Q: A phenylalanine sits on one of the target's helices, with several binder side chains gathered around its ring. The target is a zinc-finger protein from Comamonadaceae, possibly just one domain of it.

Target sequence: MNPHLDEETLLAYWLGETDDAQTDAIDLHLLGCDPCGRTLEGLVALGDAVRRAFDAGLVHAFVSAPFVQHLIDEGRHVREYRLAHNGSVNCSAAPEDEVLVARIEAPLADVERVDAVLRLSFANDAEYRAEDIPFDPASGAILMVPKIAIVRGLPAHVLTVRLVAHAGVGERTLGEYKLNHSPWAG

The starting design is a 65-residue minibinder: SLSMRTQLAVIGHTARDEGASAAQIVRILRAYAKQLGDDDAREDEREVMHELFGPELDFDELANR

Here is the predicted structure of the unmutated complex.
């Protein structure tokens, strides 16, 4: 009779944080233990559901400047597009680009919280709200990174970004921006 | 069934891999725990957030925004 694997062990396995010997032992156990198999299926299903929700609703992530710098330091090919306050940009994902960053300039001094409201031109005016996005007030910019594999599969479109500040009991629009995206033409 | 801690870890790791910020993930974890009726999940949320972003993360500040 083999004892069941605890959840911490199955989580580490699912995350890929087990070494080769541990992984082999867990693989062998799962062949003969239906309860552990069902537990792992639960982890997989939850992760897949979260990923699908992000893929469907959040094509664009809002990130910190240290995160982008970390990608650059790792040797990633990062392309930046700069949008002046209330501005727009024409953008495309070149084959060599690994990360696209939109640097969206805004008056961020004295702002405590920023939300972003996104609208894709092909999505029938559906809006998506990213709440409490990261920013450094002194930087004067918000950084947005799309999931580049998804963006490469999209037809030409316009992404509208509206930045909303929260101050006290009200909210106000900090700026509105357009990213005019085209498939790469070579 | 999966413990709350494990569920929050799966959600948090997946969301971070998808590019979500610490503030966004705190909100996601809180909403998830609340939907399941687990008012005691705050410590699990903290532990997961520190696992994802390190012990220097000011979880209480992010959770109270």
């Amino acid at each position: 009779m083999n004892p069941h694997l605890d959840e911490e062990t199955l989580l580490a396995y699912w995350l890929g944080e087990t070494d080769d010997a541990q992984t082999d032992a867990i693989d062998l156990h799962l062949l003969g233990c239906d309860p552990c198999g069902r537990t792992l299926e639960g982890l997989v299903a939850l992760g897949d559901a979260v990923r699908r929700a992000f893929d469907a609703g959040l094509v664009h992530a809002f990130v910190s400047a240290p995160f982008v710098q970390h990608l650059i330091d790792e040797g990633r090919h990062v392309r930046e597009y700069r949008l002046a306050h209330n501005g727009s940009v024409n953008c495309s994902a070149a084959p060599e680009d690994e990360v696209l960053v939109a640097r969206i300039e805004a008056p961020l001094a004295d702002v405590e919280r920023v939300d972003a409201v996104l609208r894709l031109s092909f999505a029938n005016d559906a809006e998506y709200r990213a709440e409490d996005i990261p920013f450094d007030p002194a930087s004067g910019a918000i950084l947005m990174v799309p999931k580049i594999a998804i963006v490469r599969g999209l037809p030409a479109h316009v992404l509208t970004v509206r930045l909303v500040a929260h101050a006290g009991v009200g909210e106000r629009t900090l700026g509105e921006y357009k990213l005019n995206h085209s498939p790469w033409a070579g | 069934s999966l413990s709350m801690r494990t569920q929050l870890a799966v959600i948090g790791h997946t969301a971070r891999d998808e590019g979500a910020s610490a503030a966004q993930i705190v909100r996601i974890l809180r909403a998830y725990a609340k939907q399941l009726g687990d008012d005691d999940a705050r410590e699990d949320e903290r532990e997961v957030m520190h696992e994802l972003f390190g012990p220097e993360l000011d979880f209480d500040e992010l959770a109270n925004r």

How do the two meet?

A: The binder's first helix lies across a mostly helical surface, running from the target's Glu7 over Leu11, Trp14, Leu15, Leu43, Leu46 and Val50 to Arg51 and that ring, Phe54. All structures and binding effects here come from computation rather than measurement. Each design is compared with the baseline, the best design so far.

Q: What does L2N/G19I do? The binder's Leu2, in the opening loop, rests on the target's Leu43, while Gly19, in the loop after the first helix, has no steady contact.

A: The pair is predicted to be very harmful, leaving no reliable pose. Asparagine gives up a hydrophobic contact, and isoleucine may strain a turn suited to glycine, so either could be responsible.

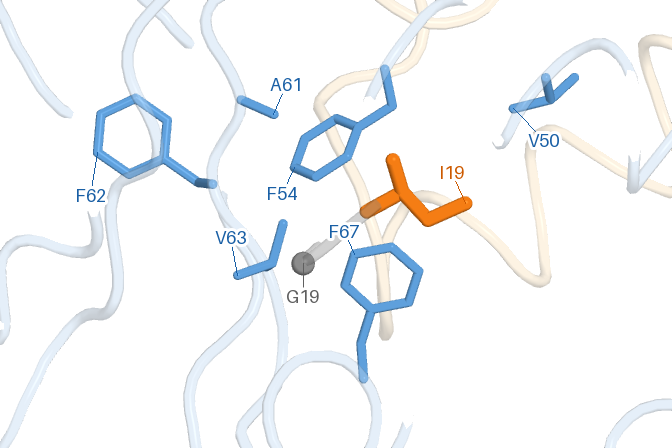
G19I near the target's Val50 and Phe54, with the old side chain gray, the new one orange and target residues blue. These views use one predicted model apiece and draw its polar contacts as dashes; the text follows the consensus of the predictions, so the two can differ.

Q: And E18A? The binder's Glu18, late in the first helix, lies against Arg51 and Phe54, forming a salt bridge with the arginine while sitting near the negative Asp55.

A: It is predicted to be harmful, and the placement becomes uncertain. Alanine removes the repulsion from Asp55, but also the salt bridge, and is probably too short to cover Arg51 and Phe54.

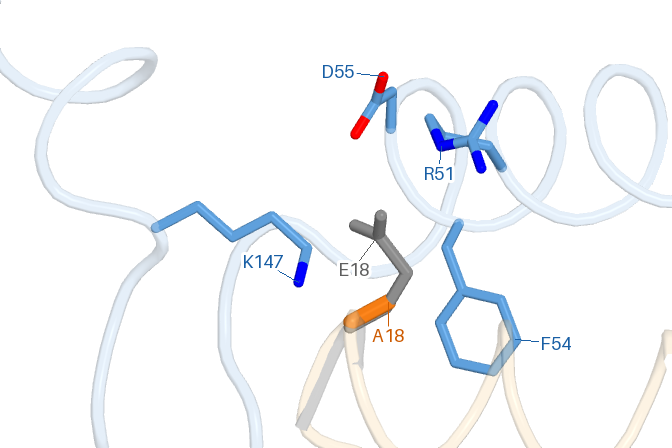
E18A overlaid on the baseline pose, with the target's Arg51, Phe54 and Asp55.

Q: The binder's Ser3 hydrogen-bonds to Glu7 through both backbone and side chain. How does S3M fare?

A: The prediction is that it is harmful. Met3 keeps the backbone bond and leans on Glu7, and the binder's Thr6 gains contact with Leu43. That apparently fails to repay the lost hydroxyl bond.

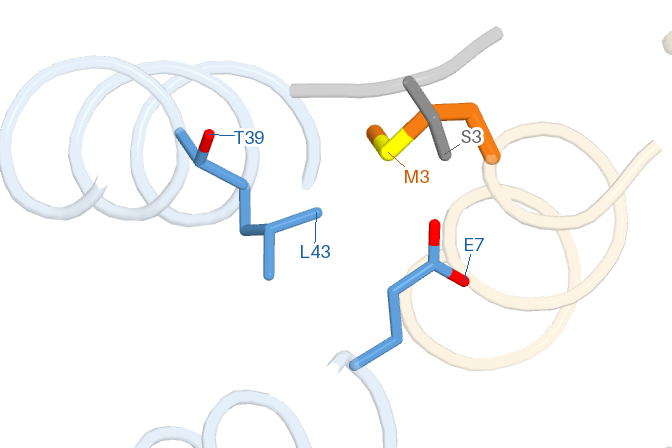
S3M beside the target's Glu7 and Leu43.

Q: I11Y/G19Q changes the binder's Ile11, which sits mid-helix against Leu46 and Val50, along with the contact-free Gly19. What happens?

A: This is predicted to be severely harmful, with no dependable binding arrangement. Tyrosine may fit poorly where isoleucine nestles, though losing the loop glycine could also matter.

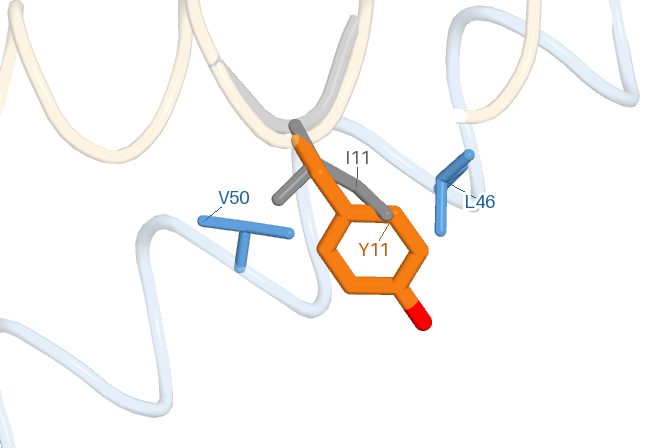
I11Y overlaid on the baseline pose, with the target's Leu46 and Val50.

Q: What about V10R/R27F? The binder's Val10 touches Trp14, Leu43 and Leu46, and Arg27, on its second helix, forms a salt bridge with Glu131.

A: Together they are predicted to be very harmful, and no convincing pose emerges. Burying a charge among hydrophobic residues is a likely cost, but the salt bridge disappears in the same step.

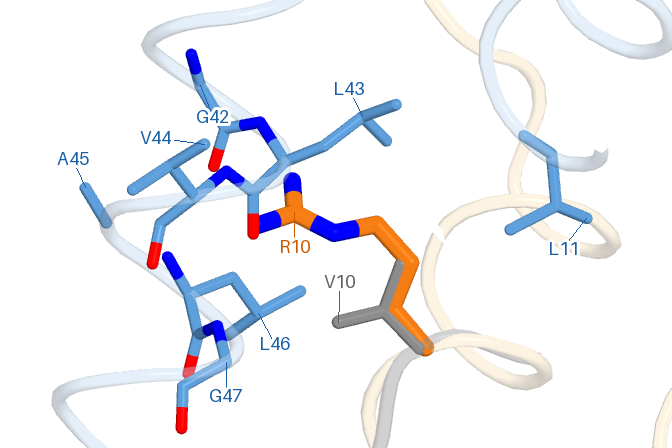
V10R overlaid on the baseline pose, with the target's Leu11, Leu43 and Leu46.

Q: In S1G/A15P, the binder's Ser1 only grazes Glu7, and Ala15, in the first helix, sits against Phe54. What is the result?

A: A strongly harmful effect is predicted, without a trustworthy pose. Proline lacks the backbone hydrogen a helix needs, making it the likelier cause, although the two mutations are not separated.

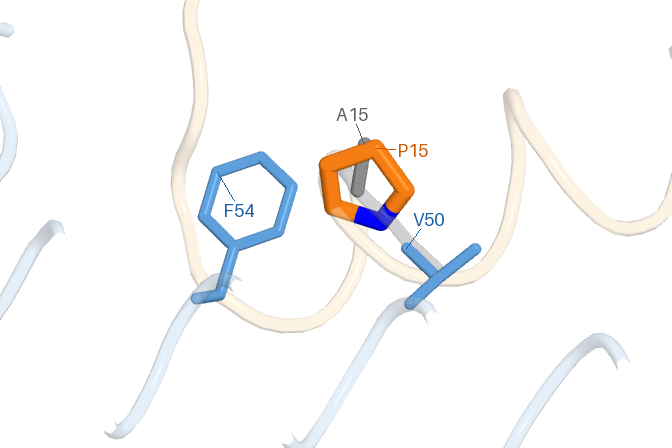
A15P overlaid on the baseline pose, with the target's Val50 and Phe54.

Q: And S1K alone, at that same lightly touching terminus?

A: It is predicted to be harmful. Lys1 still just brushes Glu7 and forms no salt bridge, so the contacts do not explain the decline.

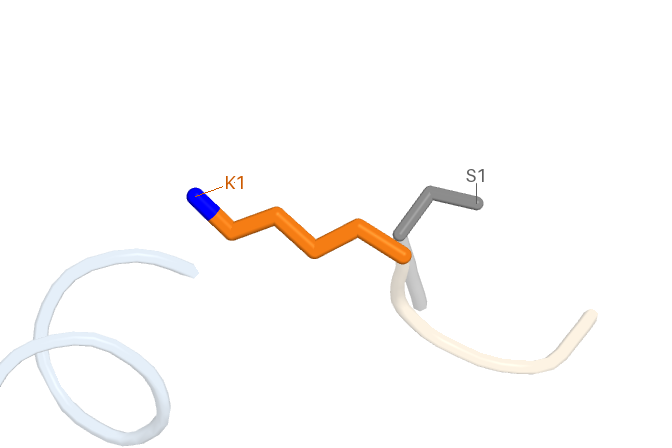
S1K with the old binder overlaid on the new pose and no target residue close enough to draw.

Q: A15R/R65Q replaces the alanine against Phe54 and the binder's terminal Arg65, which skims the target's Arg113. How does it do?

A: The combination is predicted to be harmful. Arg15 reaches Val50 as well as Phe54, and Gln65 has no steady contact. The pose shifts, pulling the binder's Ile11 off Val50 and its Ala20 and Ile28 off Phe54. The long arginine plausibly props the surfaces apart.

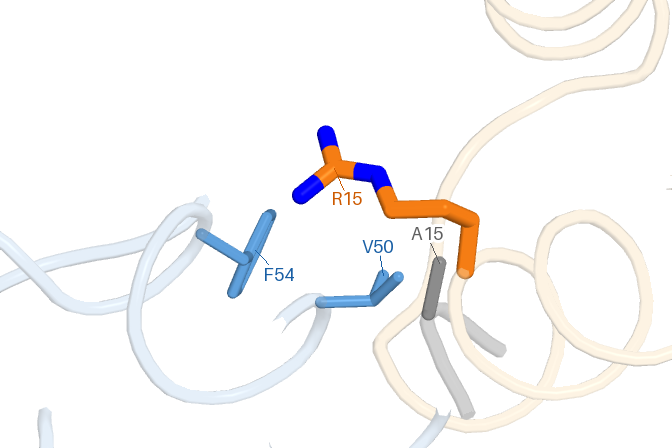
A15R beside the target's Val50 and Phe54.

Q: What does A15S do at that spot against Phe54?

A: This mutation is predicted to be helpful, and it joins the baseline. Ser15 keeps the Phe54 contact, and the binder's Arg27 gains a salt bridge with Asp132. Serine is presumably small enough to fit, though its own contacts do not show why it beats alanine.

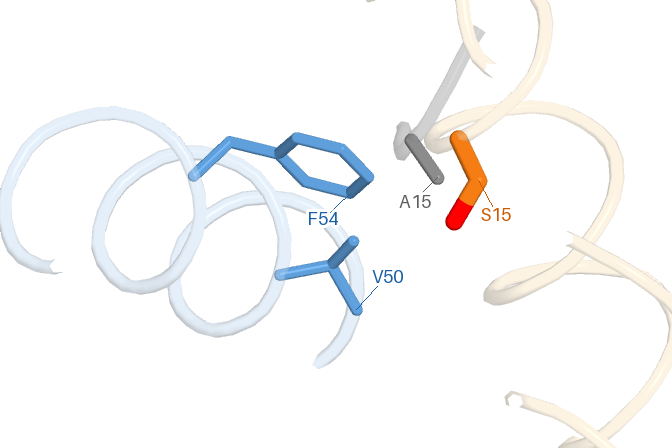
A15S beside the target's Val50 and Phe54.

Q: With Ser15 in place, what about L2R/I11P? The binder's Leu2 touches Leu43, and Ile11 touches Leu46 and Val50.

A: The pair is predicted to be highly harmful, with no credible pose. Both mutations alter hydrophobic contacts, and proline probably disrupts the helix too.

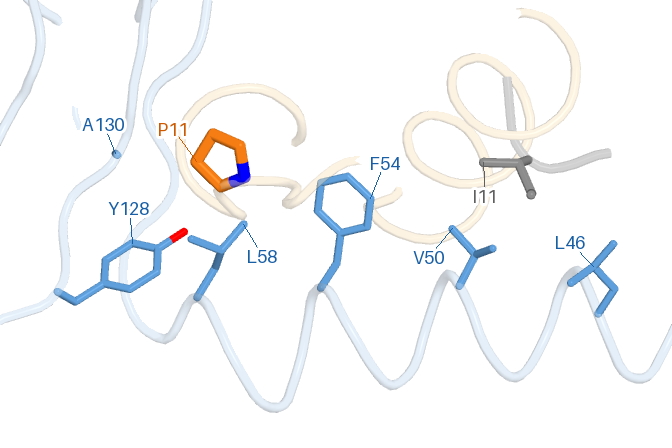
I11P overlaid on the baseline pose, with the target's Leu46, Val50 and Phe54.

Q: How does R5Q/E18F fare? The binder's Arg5, early in the first helix, has no steady contact. In this baseline Glu18 touches Phe54, lies near Asp55 and forms a salt bridge with Lys147.

A: Predictions make it very harmful, and the binder has no reliable placement. A rigid ring may be awkward here, and the salt bridge is gone, but Arg5 could also matter to the binder's own fold.

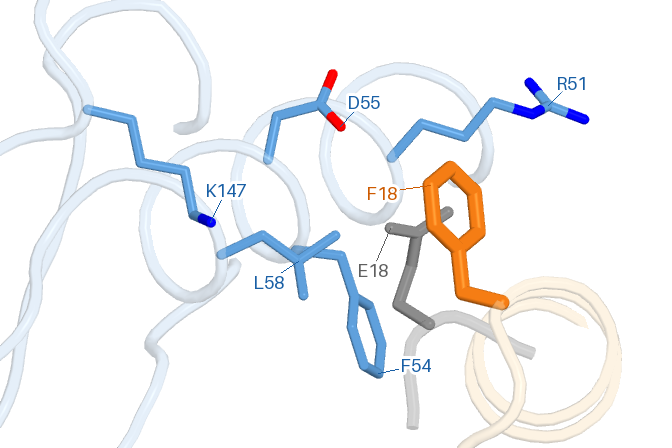
E18F among the target's Arg51, Phe54, Asp55 and Lys147.

Q: What about V10M, where the binder's valine now touches Trp14 and Leu46?

A: It is predicted to be harmful. Met10 spreads onto Leu11, Leu43 and Gly47 as well, and the binder's Thr6 leans on Glu7, but its Ala9 loses Leu11. The longer side chain may crowd the helix, so touching more residues need not mean fitting better.

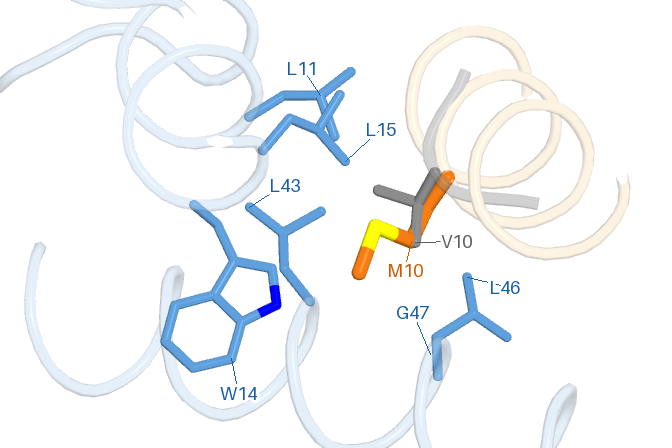
V10M among the target's Leu11, Trp14, Leu43 and Leu46.

Q: E18M/K34E changes the glutamate beside Phe54, Asp55 and Lys147, plus the binder's Lys34, a second-helix residue without steady contact. What follows?

A: The pair is predicted to be helpful, and both enter the baseline. Met18 lies against Arg51 and Phe54, while Glu34 stays clear of the target. An unfavorable approach between the binder's Glu51 and the target's Glu17 also disappears. Methionine plausibly offers the reach alanine lacks and the flexibility phenylalanine lacks, without repelling Asp55, though Glu34 may share the credit.

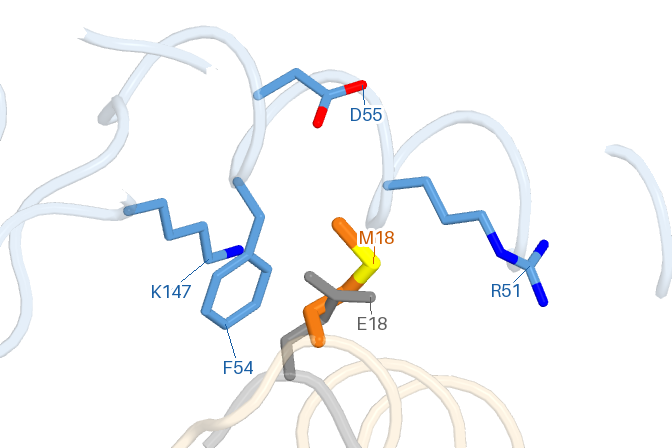
E18M among the target's Arg51, Phe54, Asp55 and Lys147.

Q: And R27Q/Y32H? In the current baseline, neither the binder's Arg27 nor its Tyr32, both on the second helix, holds a steady contact.

A: This design is predicted to be helpful and becomes the baseline. The pose shifts, yet neither new residue makes a steady contact, so the cause is unclear.

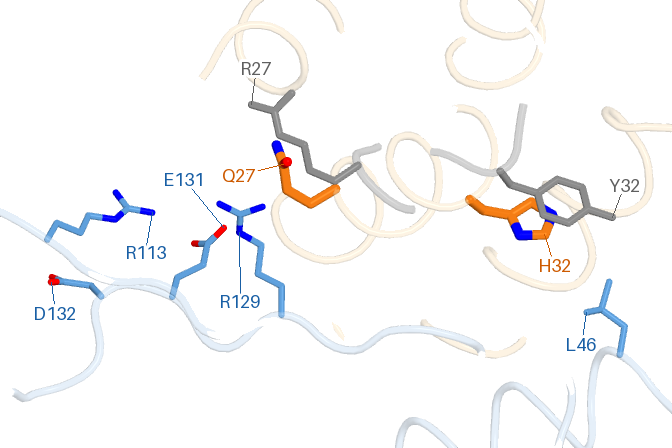
R27Q/Y32H with the target's Arg113, Arg129, Glu131 and Asp132.

Q: The binder's His13, in the first helix, rests on Leu15. What does H13L do?

A: A harmful effect is predicted. Leu13 keeps Leu15 and adds Trp14, but the binder's Val10 loses Leu43. The new contact may come at the expense of how the helix sits.

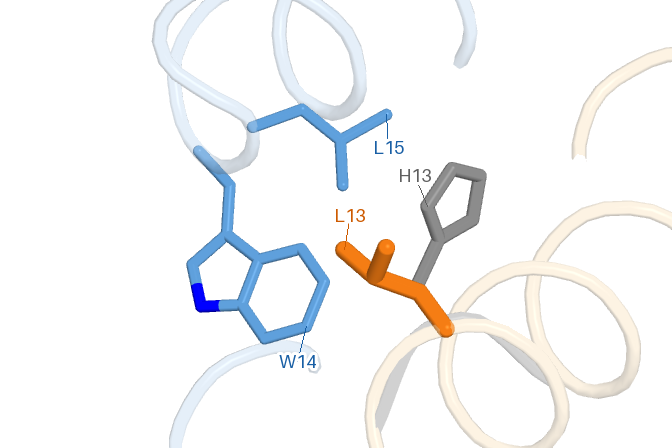
H13L with the old binder overlaid on the new pose, beside the target's Trp14 and Leu15.

Q: What about S15H, replacing the binder's serine against Phe54?

A: It is predicted to be very harmful. His15 touches Val50 and Phe54, but the pose shifts, and the binder's Thr14 loses Gly47 while its Ala20 loses Phe54. As with arginine, this suggests too little room for a large side chain.

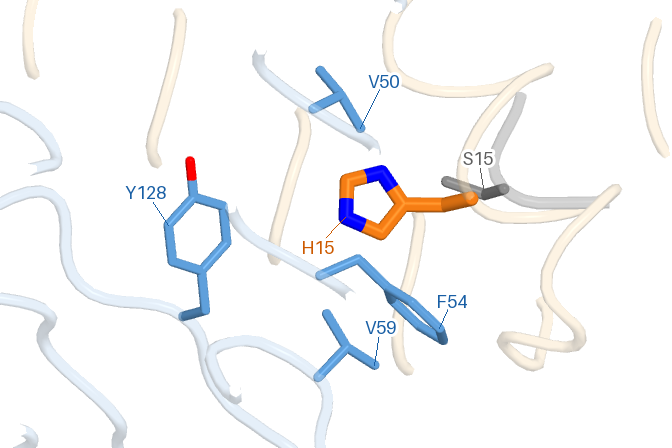
S15H beside the target's Val50 and Phe54.

Q: In T14W/Q24K, the binder's Thr14 lies against Gly47, Val50 and Arg51, and Gln24, on the second helix, has no steady contact. What happens?

A: These are predicted to be severely harmful together, leaving the pose unresolved. Thr14 approaches the target's helix closely at a glycine, where tryptophan probably cannot fit, although Lys24 is not ruled out.

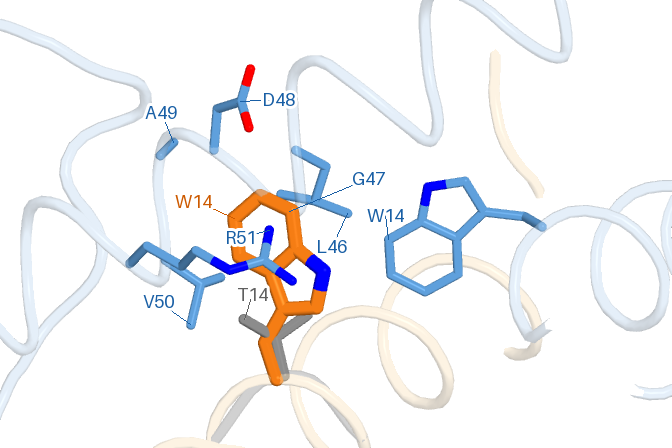
T14W overlaid on the baseline pose, with the target's Gly47, Val50 and Arg51.

Q: And I11A, at the binder's contact with Leu46 and Val50?

A: On its own, this mutation is predicted to be very harmful. Ala11 loses Leu46 and scarcely reaches Val50, and the binder adopts a different pose. Isoleucine's hydrophobic bulk appears to anchor the helix.

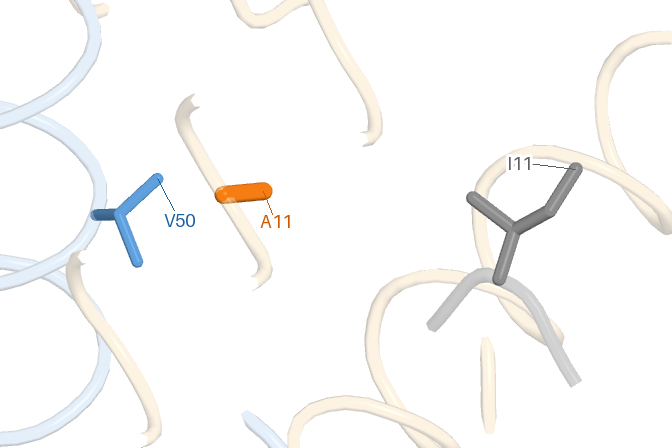
I11A with the old binder overlaid on the new pose, beside the target's Val50.

Q: Which design is best overall?

A: The one carrying A15S/E18M/R27Q/Y32H/K34E. It is predicted to bind far better than the starting design, with a confidently modelled interface.

Final sequence: SLSMRTQLAVIGHTSRDMGASAAQIVQILRAHAEQLGDDDAREDEREVMHELFGPELDFDELANR

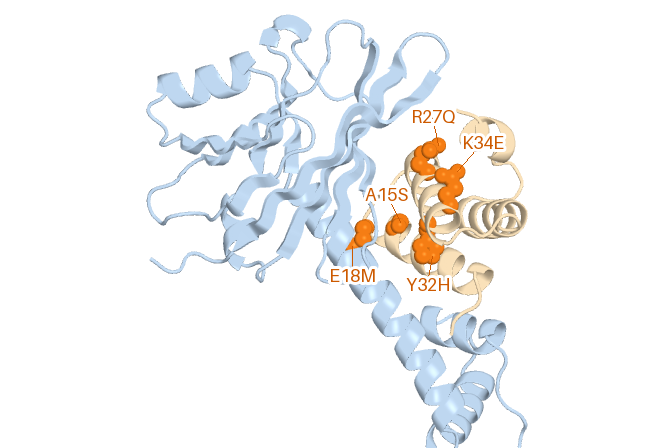
The final complex, with the target pale blue, the binder pale orange and side chains that differ from the start as orange spheres.

Q: What does this target want from a binder?

A: The predictions favor a helix fitted closely to the hydrophobic strip from Trp14 to Phe54. At its center, they favor the binder's compact Val10 against Trp14, Leu43 and Leu46, and its Ile11 against Leu46 and Val50. At one end, Ser3 and Thr6 hydrogen-bond to the target's Glu7, while Leu2 covers Leu43. Along the way, Ala9 meets Leu11, and His13 is preferred to leucine against Leu15.

Toward the other end, the predictions favor small side chains where the surfaces come close: the binder's Thr14 over Gly47 and Ser15 against Phe54. Its Ala20 and Ile28 also surround that ring, along with a long, flexible, uncharged Met18, though the evidence for methionine comes from a paired mutation.

They disfavor shrinking binder position 11 or 18 to alanine and enlarging position 10 or 15. Less certainly, since these come in pairs, they disfavor proline in the contacting helix, charges on the hydrophobic strip, aromatic rings at positions 11, 14 and 18, and replacing Gly19. An added contact tends to be a poor trade when it unseats its neighbors.